# Substitutions in a nanobody modelled against an HPt domain-containing protein

The target was an HPt domain-containing protein from Spirochaetaceae: MNHYTQRFERFVARFSGHEEVVARMAGLFLQDAPRRLDEIDSGYRERDWERVITAAHSLVNIAGTMQAFEAAEQARKLEAAVRARAYAEIPQLSSCLQSDLQQALQVVHSYSEASV

Starting nanobody, numbered sequentially rather than by an antibody scheme: QVQLQESGGGSVQAGGSLRLSCVASGSISSINLMDWYRQAPGKQRELVAGISSSGNIEYGDFVKGRFTISRDNAKNTVYLQMDSLKPEDTAVYYCAAFISTRSGTITAYWGHGTQVTVSS

This is the structural model for those sequences.
């Protein structure tokens, strides 16, 4: 059982009567979260730490809104590691973030397909 | 912009009570949900209680009648009355507001959190 799936479904149910707003929120997440992951990856490769920090910070907010708290926490740790110049930690933190965020993306994607 | 200010956290003995408050200020006309979440070290953040703009209330399964959420719309304040506190309730408690934006999406605003510590 996926803990995020249950959390997300309960969260969505609390917007009963406002399904259009949830659909827009889900669409934004599906569009923006992968882009921020790409920005983290390219920023790390290019040693553009400001771009990594900005993208990670954005993911904290995006994932938190979607109840993807595990992904949000990994993004927060990644941002903190870059600010602390703990660059050796970044590959593992990025991998954990990608894994957590991908799980959330699949759940939200399935929700969006079922709602059409 | 919306700002959230929590208050009321602290330390109590098991079986005690605390009352948390969260005041929302700023551009607050479209708040859909006001929630309390908590996160203990090493644990996932979890919903404690939430109240919608229409007054619908939800509690996390672990609450089991021990906590009560209420809202004062005139003050844009949400309260969490916590009774029969247990050591496992020790966590940082966060207020969150979920607000419709002009772009037609929902954005979350989070408070900084307030520590609740329950001793045996």
């Amino acid at each position: 059982m996926n803990h995020y799936t249950q959390r997300f479904e309960r969260f969505v149910a609390r917007f009963s009567g406002h399904e259009e707003v949830v659909a827009r929120m889900a669409g934004l997440f599906l569009q923006d979260a992968p882009r921020r992951l790409d920005e983290i990856d390219s920023g790390y490769r290019e040693r553009d730490w400001e771009r990594v920090i900005t993208a990670a910070h954005s993911l904290v907010n995006i994932a938190g809104t979607m109840q993807a708290f595990e992904a949000a926490e990994q993004a927060r740790k990644l941002e903190a590691a870059v600010r602390a110049r703990a660059y050796a930690e970044i590959p593992q933190l990025s991998s954990c973030l990608q894994s957590d965020l991908q799980q959330a993306l699949q759940v939200v994607h399935s929700y969006s397909e079922a709602s059409v | 912009q919306v700002q959230l200010q929590e208050s009321g956290g602290g330390s109590v003995q098991a079986g005690g009570s605390l009352r948390l408050s969260c005041v929302a200020s700023g551009s607050i006309s479209s708040i859909n949900l006001m929630d309390w979440y908590r996160q203990a070290p090493g644990k996932q953040r979890e919903l404690v209680a939430g109240i919608s703009s229409s007054g619908n209330i939800e509690y996390g399964d672990f609450v089991k009648g021990r906590f009560t959420i209420s809202r004062d719309n005139a003050k844009n304040t949400v309260y969490l009355q916590m009774d029969s506190l247990k050591p496992e309730d020790t966590a940082v408690y966060y207020c969150a507001a979920f607000i419709s934006t002009r772009s037609g999406t929902i954005t979350a605003y989070w408070g900084h959190g307030t520590q609740v510590t329950v001793s045996s």

All structures and binding effects described here were computed, and none was measured.

Trial 1. Leu33→Ile in CDR1 and Ile51→Leu in CDR2 were together predicted to weaken binding greatly relative to the starting nanobody, which remained the reference. Leu33 had rested against target Arg14 and Phe15, while Ile51 only grazed Arg14. The variant had no reliable bound structure. Both substitutions merely moved a side-chain branch, suggesting that shape mattered beyond hydrophobicity at one or both sites.

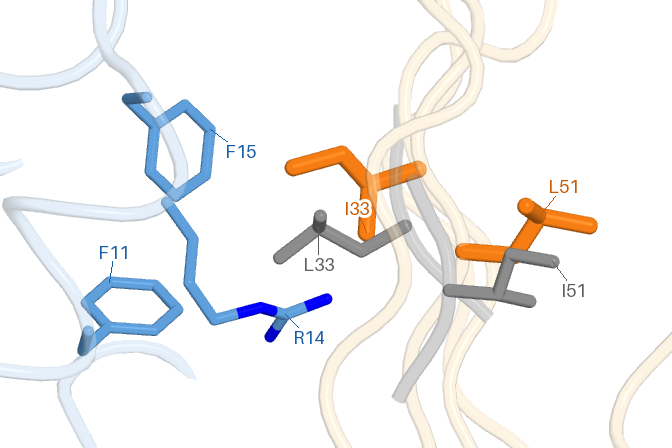
Leu33→Ile and Ile51→Leu with target Phe11, Arg14 and Phe15; in close-ups, old side chains are gray, new ones orange and target residues blue. Only one of the repeated predictions is pictured each time, with dashes for its possible hydrogen bonds; only those that persist from model to model count as bonds in the text.

Trial 2. Gly50→Asp and Tyr59→Trp in CDR2, with Gly104→Asp and Thr105→Gln in CDR3, were expected to reduce affinity sharply. In the reference, Gly50 and Gly104 lay at the fringes of target Arg14 and Arg24, respectively, Thr105 leaned on target Leu28, and Tyr59 made no lasting contact. The variant could not be placed with confidence. Aspartates might have paired with the arginines, but replacing glycine also costs space and backbone freedom.

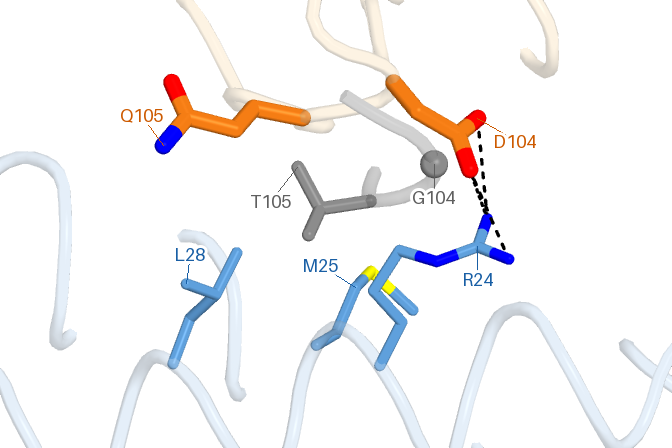
Gly104→Asp and Thr105→Gln with target Arg24, Met25 and Leu28.

Trial 3. The combination of Leu33→His with Gly104→Asn, Ile106→Leu and Thr107→Tyr in CDR3 was predicted to be strongly deleterious. Ile106 had covered a hydrophobic patch formed by target Phe15, Val21 and Met25, and Thr107 had brushed target Thr65. No dependable complex emerged. A polar histidine may have suited Phe15 less well than leucine did, although its effect was not separable from the others.

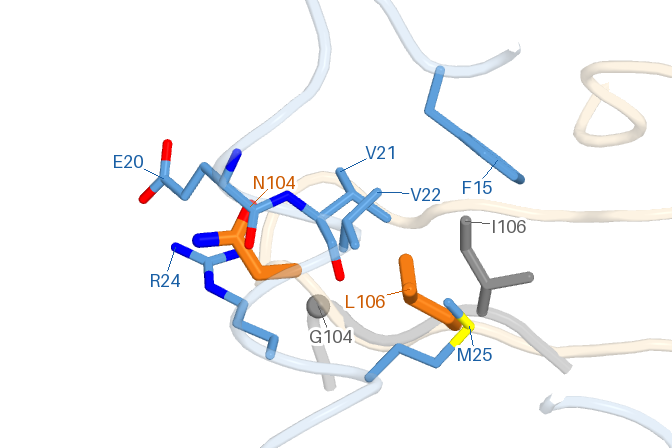
Ile106→Leu and Gly104→Asn, overlaid on the reference pose, with target Phe15, Val21, Arg24 and Met25.

Trial 4. A large loss of affinity was expected from Asp35→Asn in CDR1 together with Gly50→Ala, Tyr59→Ser and, in CDR3, Phe98→Met. Asp35 had formed a salt bridge with target Arg14, and Phe98 had packed against target Phe11. The variant's position on the target was uncertain. Asparagine lacks the charge for that bridge and methionine lacks an aromatic face, so either could have contributed.

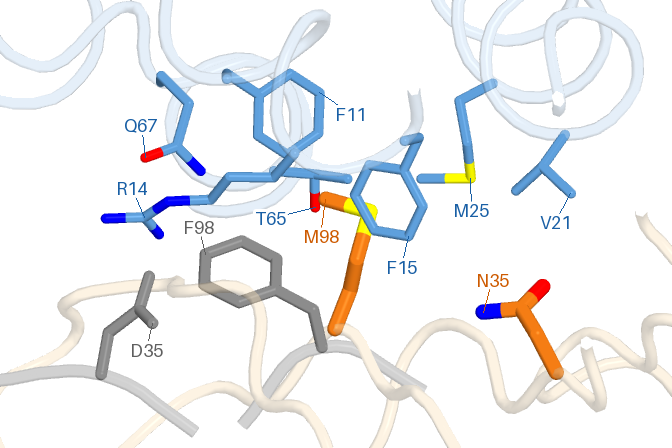
Phe98→Met and Asp35→Asn with target Phe11, Arg14 and Phe15.

Trial 5. Leu33→Phe, Ile51→Arg, Tyr59→Phe and Phe98→Ile were predicted to weaken binding severely. No credible binding mode was found, leaving only the old contacts as a guide. The set enlarged the side chain against target Phe15, removed the ring against target Phe11 and introduced a positive charge near target Arg14. Any of these might have disturbed the fit.

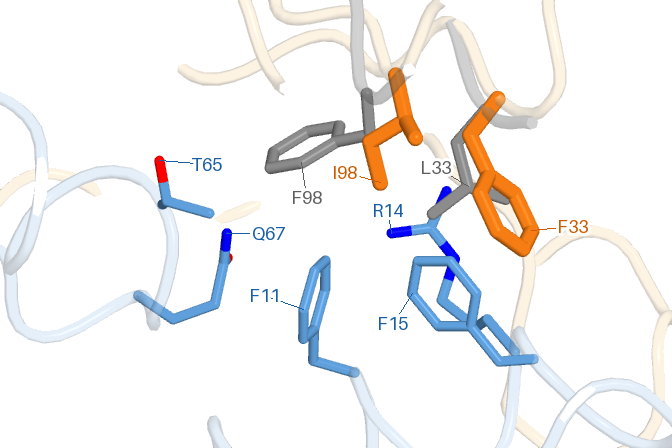
Leu33→Phe and Phe98→Ile, overlaid on the reference pose, with target Phe11, Arg14 and Phe15.

Trial 6. Phe98→Trp alone was predicted to strengthen binding greatly, and this variant became the reference. Tryptophan preserved the packing against target Phe11 and added a hydrogen bond to the backbone of target Thr65. Its indole offers both a broad aromatic surface and an NH donor, which phenylalanine lacks. That pairing probably suited a site where a hydrophobic side chain adjoined an available backbone carbonyl.

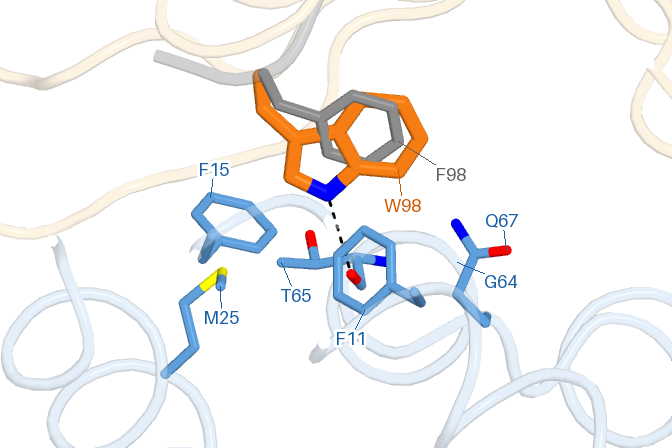
Phe98→Trp with target Phe11, Phe15, Met25 and Thr65.

Trial 7. Ser103→Ala and Ile106→Tyr, both in CDR3, were predicted to be neutral and were not retained. Alanine gave up a marginal contact with target Arg24. Tyrosine kept isoleucine's contact with target Val21 but not that with Met25, while binder Asn32 settled against target Phe15. These changes may have offset one another, and the larger ring brought no evident advantage.

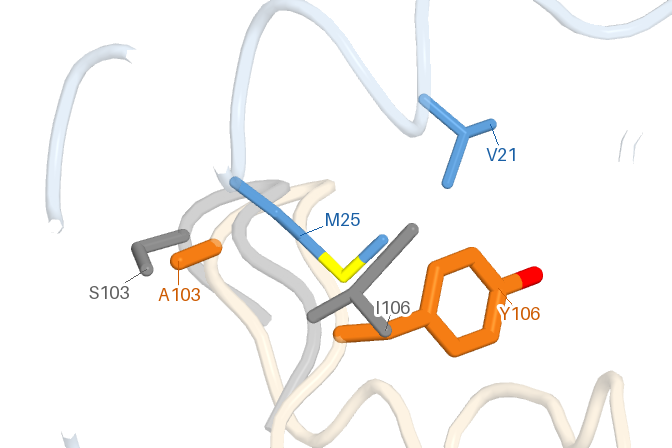
Ile106→Tyr and Ser103→Ala with target Val21 and Met25.

Trial 8. Glu58→Tyr in CDR2 and Ala108→Leu in CDR3 were expected to reduce affinity markedly. Tyrosine lost the glutamate's salt bridge with target Arg10 and most of its contact with Arg14. Leu108 kept a backbone hydrogen bond to target Thr65 and reached Gly64. However, the binder framework lost the Tyr37 hydrogen bond to target Gln67, the Asp61 salt bridge with Arg10 and the Trp110 packing against Phe69. The spread of these losses suggested that the nanobody had shifted.

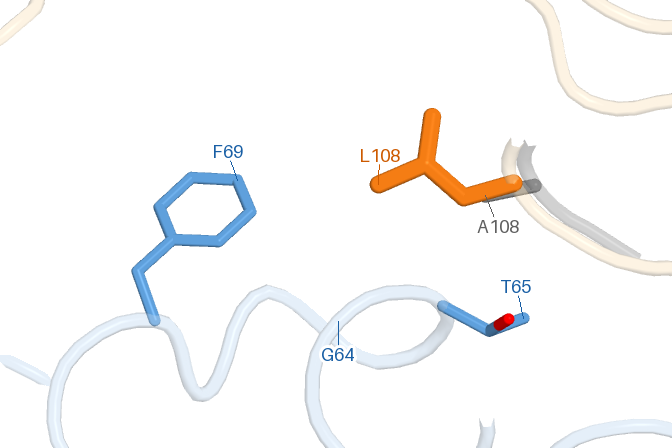
Ala108→Leu with target Gly64, Thr65 and Phe69.

Trial 9. Leu33→Ile, Asp35→Glu, Ile51→Val and Tyr59→Pro were jointly predicted to be highly deleterious. Leu33 had by now also reached target Phe11, a contact that isoleucine did not make. Glu35 maintained the salt bridge to target Arg14, but Val51 and Pro59 lost faint target contacts and binder Glu58 lost its bridge to Arg10. Added packing by binder Leu47 on target Arg14, and by Trp98 on target Phe15 and Met25, apparently did not compensate.

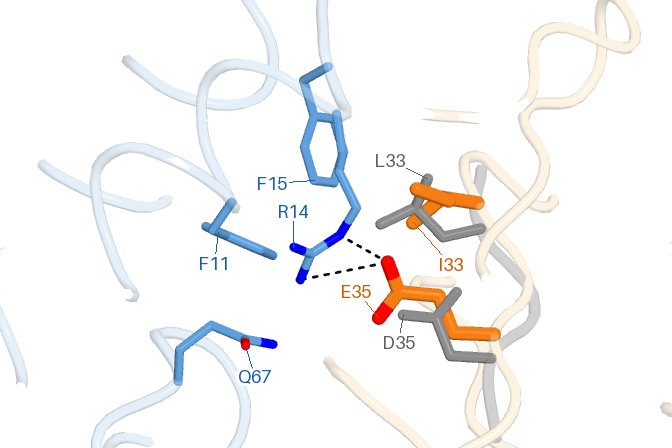
Leu33→Ile and Asp35→Glu with target Phe11, Arg14 and Phe15.

Trial 10. Thr107→Gln was expected to leave affinity essentially unchanged, and the reference stood. Both side chains only skimmed target Thr65, although neighboring binder Ile106 gained contact with target Arg24. Position 107 appeared peripheral enough to accept a longer polar residue without benefiting from it.

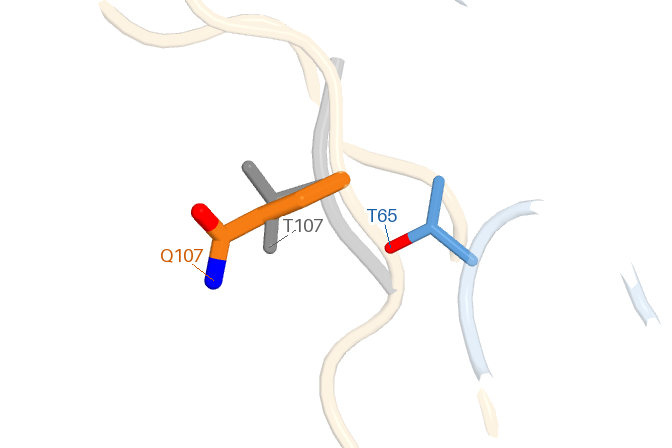
Thr107→Gln with target Thr65.

Trial 11. The single substitution Leu33→Arg was predicted to weaken binding drastically. Leucine had fitted against target Phe11, Arg14 and Phe15, whereas the arginine variant yielded no trustworthy complex. A long, positively charged side chain was probably ill suited to a position between aromatic rings and beside another arginine.

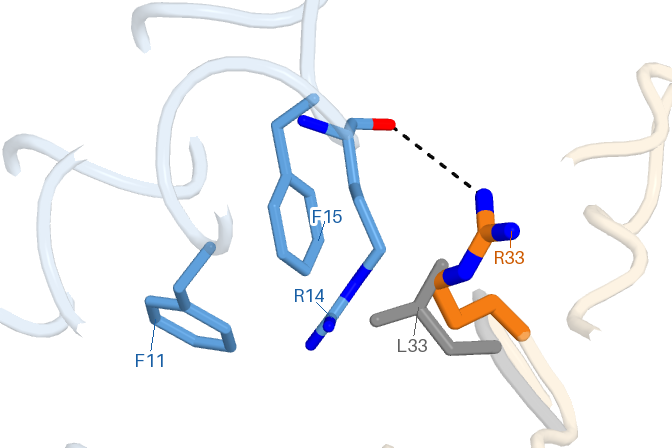
Leu33→Arg with target Phe11, Arg14 and Phe15.

Trial 12. Asp35→Tyr, Tyr59→Val, Thr105→Leu and Ile106→Asn were expected to cause a steep fall in affinity. The bound arrangement could not be resolved. Tyr35 could not reproduce the salt bridge with target Arg14, and Asn106 put an amide where isoleucine had met target Val21 and Met25. These were plausible causes, though Tyr59 had also grazed target Arg10 and Thr105 had touched target Leu28.

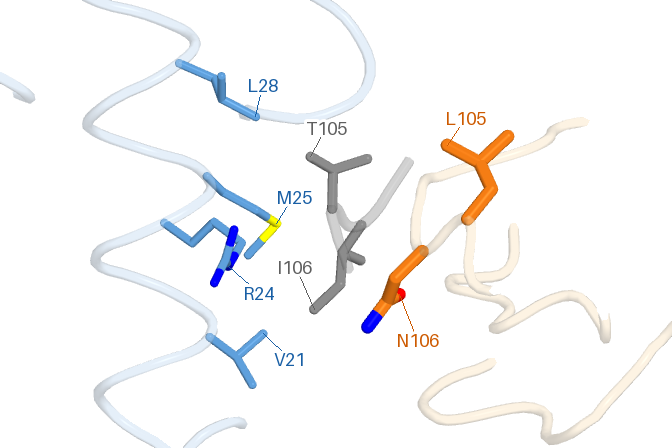
Ile106→Asn and Thr105→Leu, overlaid on the reference pose, with target Val21, Met25 and Leu28.

Trial 13. On its own, Glu58→Gln was predicted to weaken binding. Glutamine still lay against target Arg14 and formed a hydrogen bond with it, but the salt bridge to target Arg10 disappeared. Because the two side chains are nearly the same size, the result pointed to the value of negative charge beside these arginines, consistent with the tyrosine in trial 8.

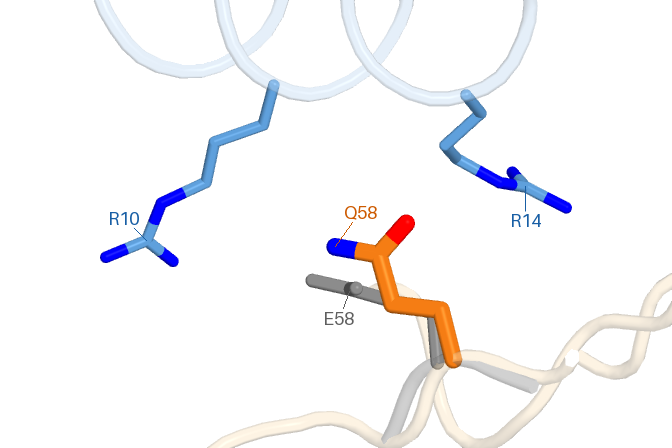
Glu58→Gln with target Arg10 and Arg14.

Trial 14. Asn32→Asp in CDR1 and Ile51→Phe were expected to enhance affinity, and both entered the reference. Asn32 had lightly touched target Phe15 and Val21, and aspartate kept only the former contact. Position 51 went from grazing target Arg14 to hydrogen bonding with it through the binder's backbone. The phenyl ring may therefore have acted indirectly by repositioning CDR2, although this trial did not separate the two substitutions.

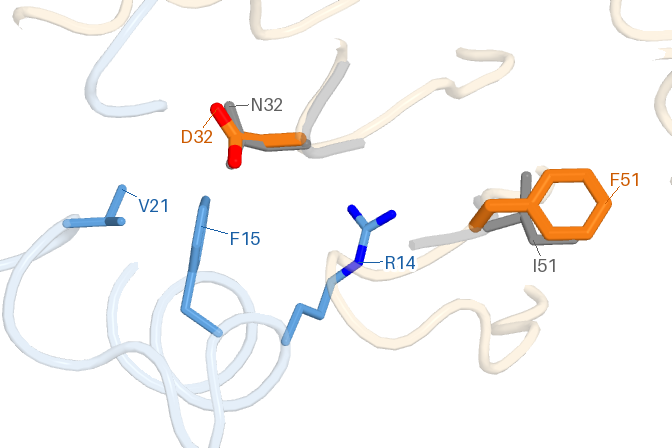
Asn32→Asp and Ile51→Phe with target Arg14, Phe15 and Val21.

Trial 15. Leu33→Pro was predicted to be severely deleterious. No well-defined complex remained to compare with leucine's packing on target Phe11, Arg14 and Phe15. Proline is shorter and constrains the backbone, so it may have both vacated this site and distorted CDR1. Together with trial 11, the result suggested that this position was particularly demanding.

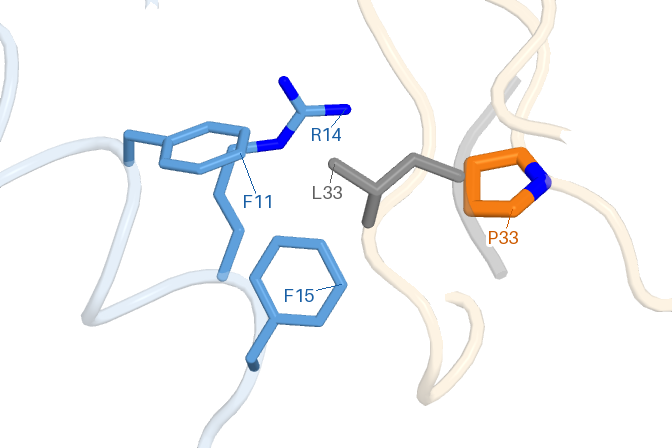
Leu33→Pro with target Phe11, Arg14 and Phe15.

Trial 16. Ile57→Thr in CDR2, with Ser100→Thr, Thr105→Ile and Ile106→Thr in CDR3, was predicted to strengthen binding, and all were carried into the reference. Positions 57 and 100 had no persistent target contact before or after. Ile105 lightly touched target Leu28, from which Thr105 had drifted away. Thr106, branched like isoleucine, preserved the packing on target Val21 and Met25, and binder Asp32 moved against target Phe15. These small changes did not clearly explain the gain.

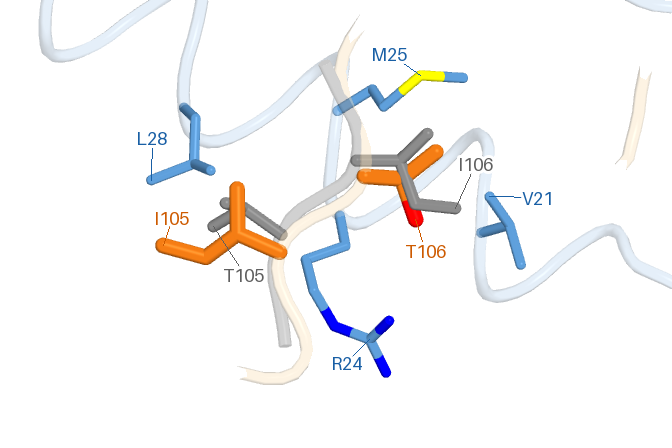
Ile106→Thr and Thr105→Ile with target Val21, Met25 and Leu28.

Trial 17. Trp98→Lys and Thr107→His were expected to reduce affinity substantially. Trp98 had packed against target Phe11 and Phe15 while hydrogen bonding to the Thr65 backbone, whereas Thr107 only brushed target Asn61 and Thr65. The variant had no convincing placement. Exchanging the indole for a flexible, charged chain was the likelier cause, though histidine was not tested separately.

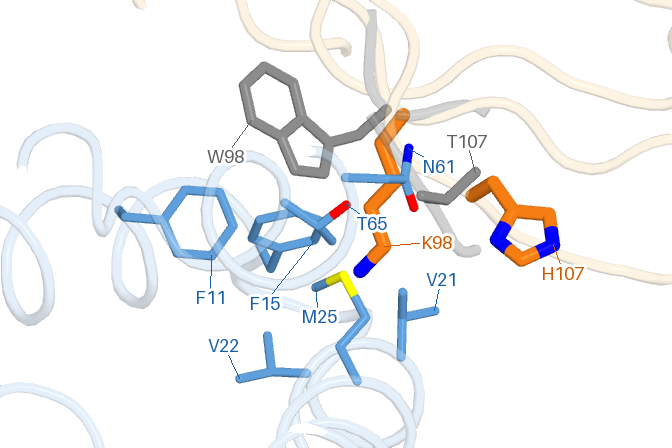
Trp98→Lys and Thr107→His, overlaid on the reference pose, with target Phe11, Phe15, Asn61 and Thr65.

Trial 18. The reversion Asp32→Asn was predicted to be neutral, so aspartate stayed. Asparagine kept the contact with target Phe15 but lost a hydrogen bond that Asp32 had formed with target His18. Neither that bond nor the charge seemed important. This indirectly favored Phe51 as the source of the gain in trial 14, although other positions had since changed.

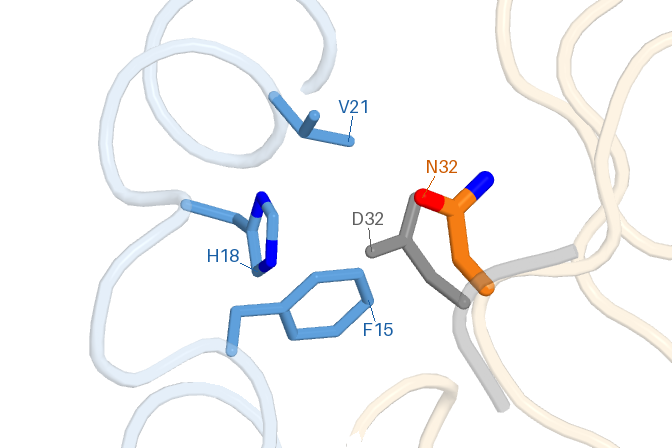
Asp32→Asn with target Phe15, His18 and Val21.

Trial 19. No appreciable change in affinity was expected from Ala108→Val, which was not adopted. Valine kept alanine's packing and backbone hydrogen bond with target Thr65, and added contact with target Gly64 and a backbone hydrogen bond to Asn61. Meanwhile, binder framework residues Gln44 and Arg45 lost contact with target Phe69. As with leucine in trial 8, extra local contact coincided with framework losses, which here may have cancelled the benefit.

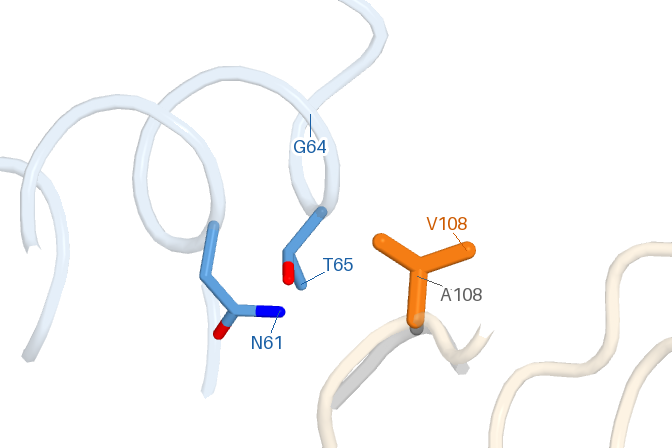
Ala108→Val with target Asn61, Gly64 and Thr65.

The best design overall was the reference established in trial 16: QVQLQESGGGSVQAGGSLRLSCVASGSISSIDLMDWYRQAPGKQRELVAGFSSSGNTEYGDFVKGRFTISRDNAKNTVYLQMDSLKPEDTAVYYCAAWITTRSGITTAYWGHGTQVTVSS

It carried Asn32→Asp, Ile51→Phe, Ile57→Thr, Phe98→Trp, Ser100→Thr, Thr105→Ile and Ile106→Thr. Its interface was modelled with confidence, and it was predicted to bind far more strongly than the starting nanobody.

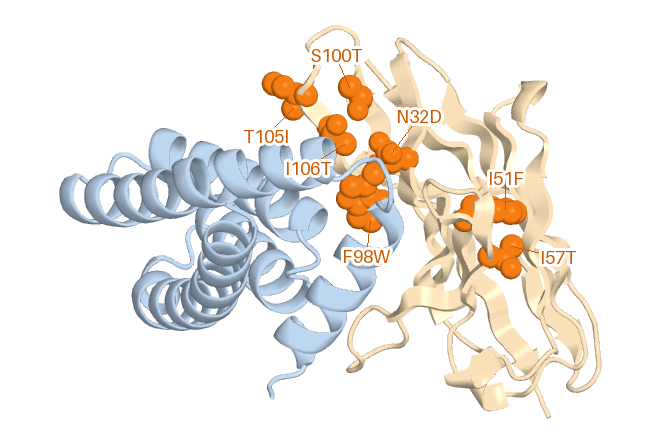
The final complex, with the target in pale blue, the binder in pale orange and side chains that differ from the start as orange spheres.

The predictions favored a hydrophobic center against target Phe11 and Phe15, supplied by binder Leu33 and Trp98. Tryptophan, which could also donate a hydrogen bond to the Thr65 backbone, gave the clearest gain. Around target Arg14, they favored acidic residues at binder positions 35 and 58, although only Asp35 formed a salt bridge in the final model. CDR2 supported this region through backbone hydrogen bonds from Phe51 and Ser53 to Arg14.

Toward the edges, a compact, branched residue at binder position 106 sufficed for target Val21 and Met25, and alanine at 108 sufficed for Thr65. Framework residues Tyr37, Gln44, Arg45 and Trp110 covered target Phe69, with Tyr37 also hydrogen bonding to Gln67. Position 32 accepted asparagine or aspartate, and position 107 accepted threonine or glutamine.

The predictions argued against arginine or proline at binder position 33 and against neutralizing Glu58. Less directly, because the evidence came from combined substitutions, they disfavored other replacements of Leu33, changes to Asp35, non-aromatic residues at 98 and bulk at 108 that might loosen the framework's contact with target Phe69.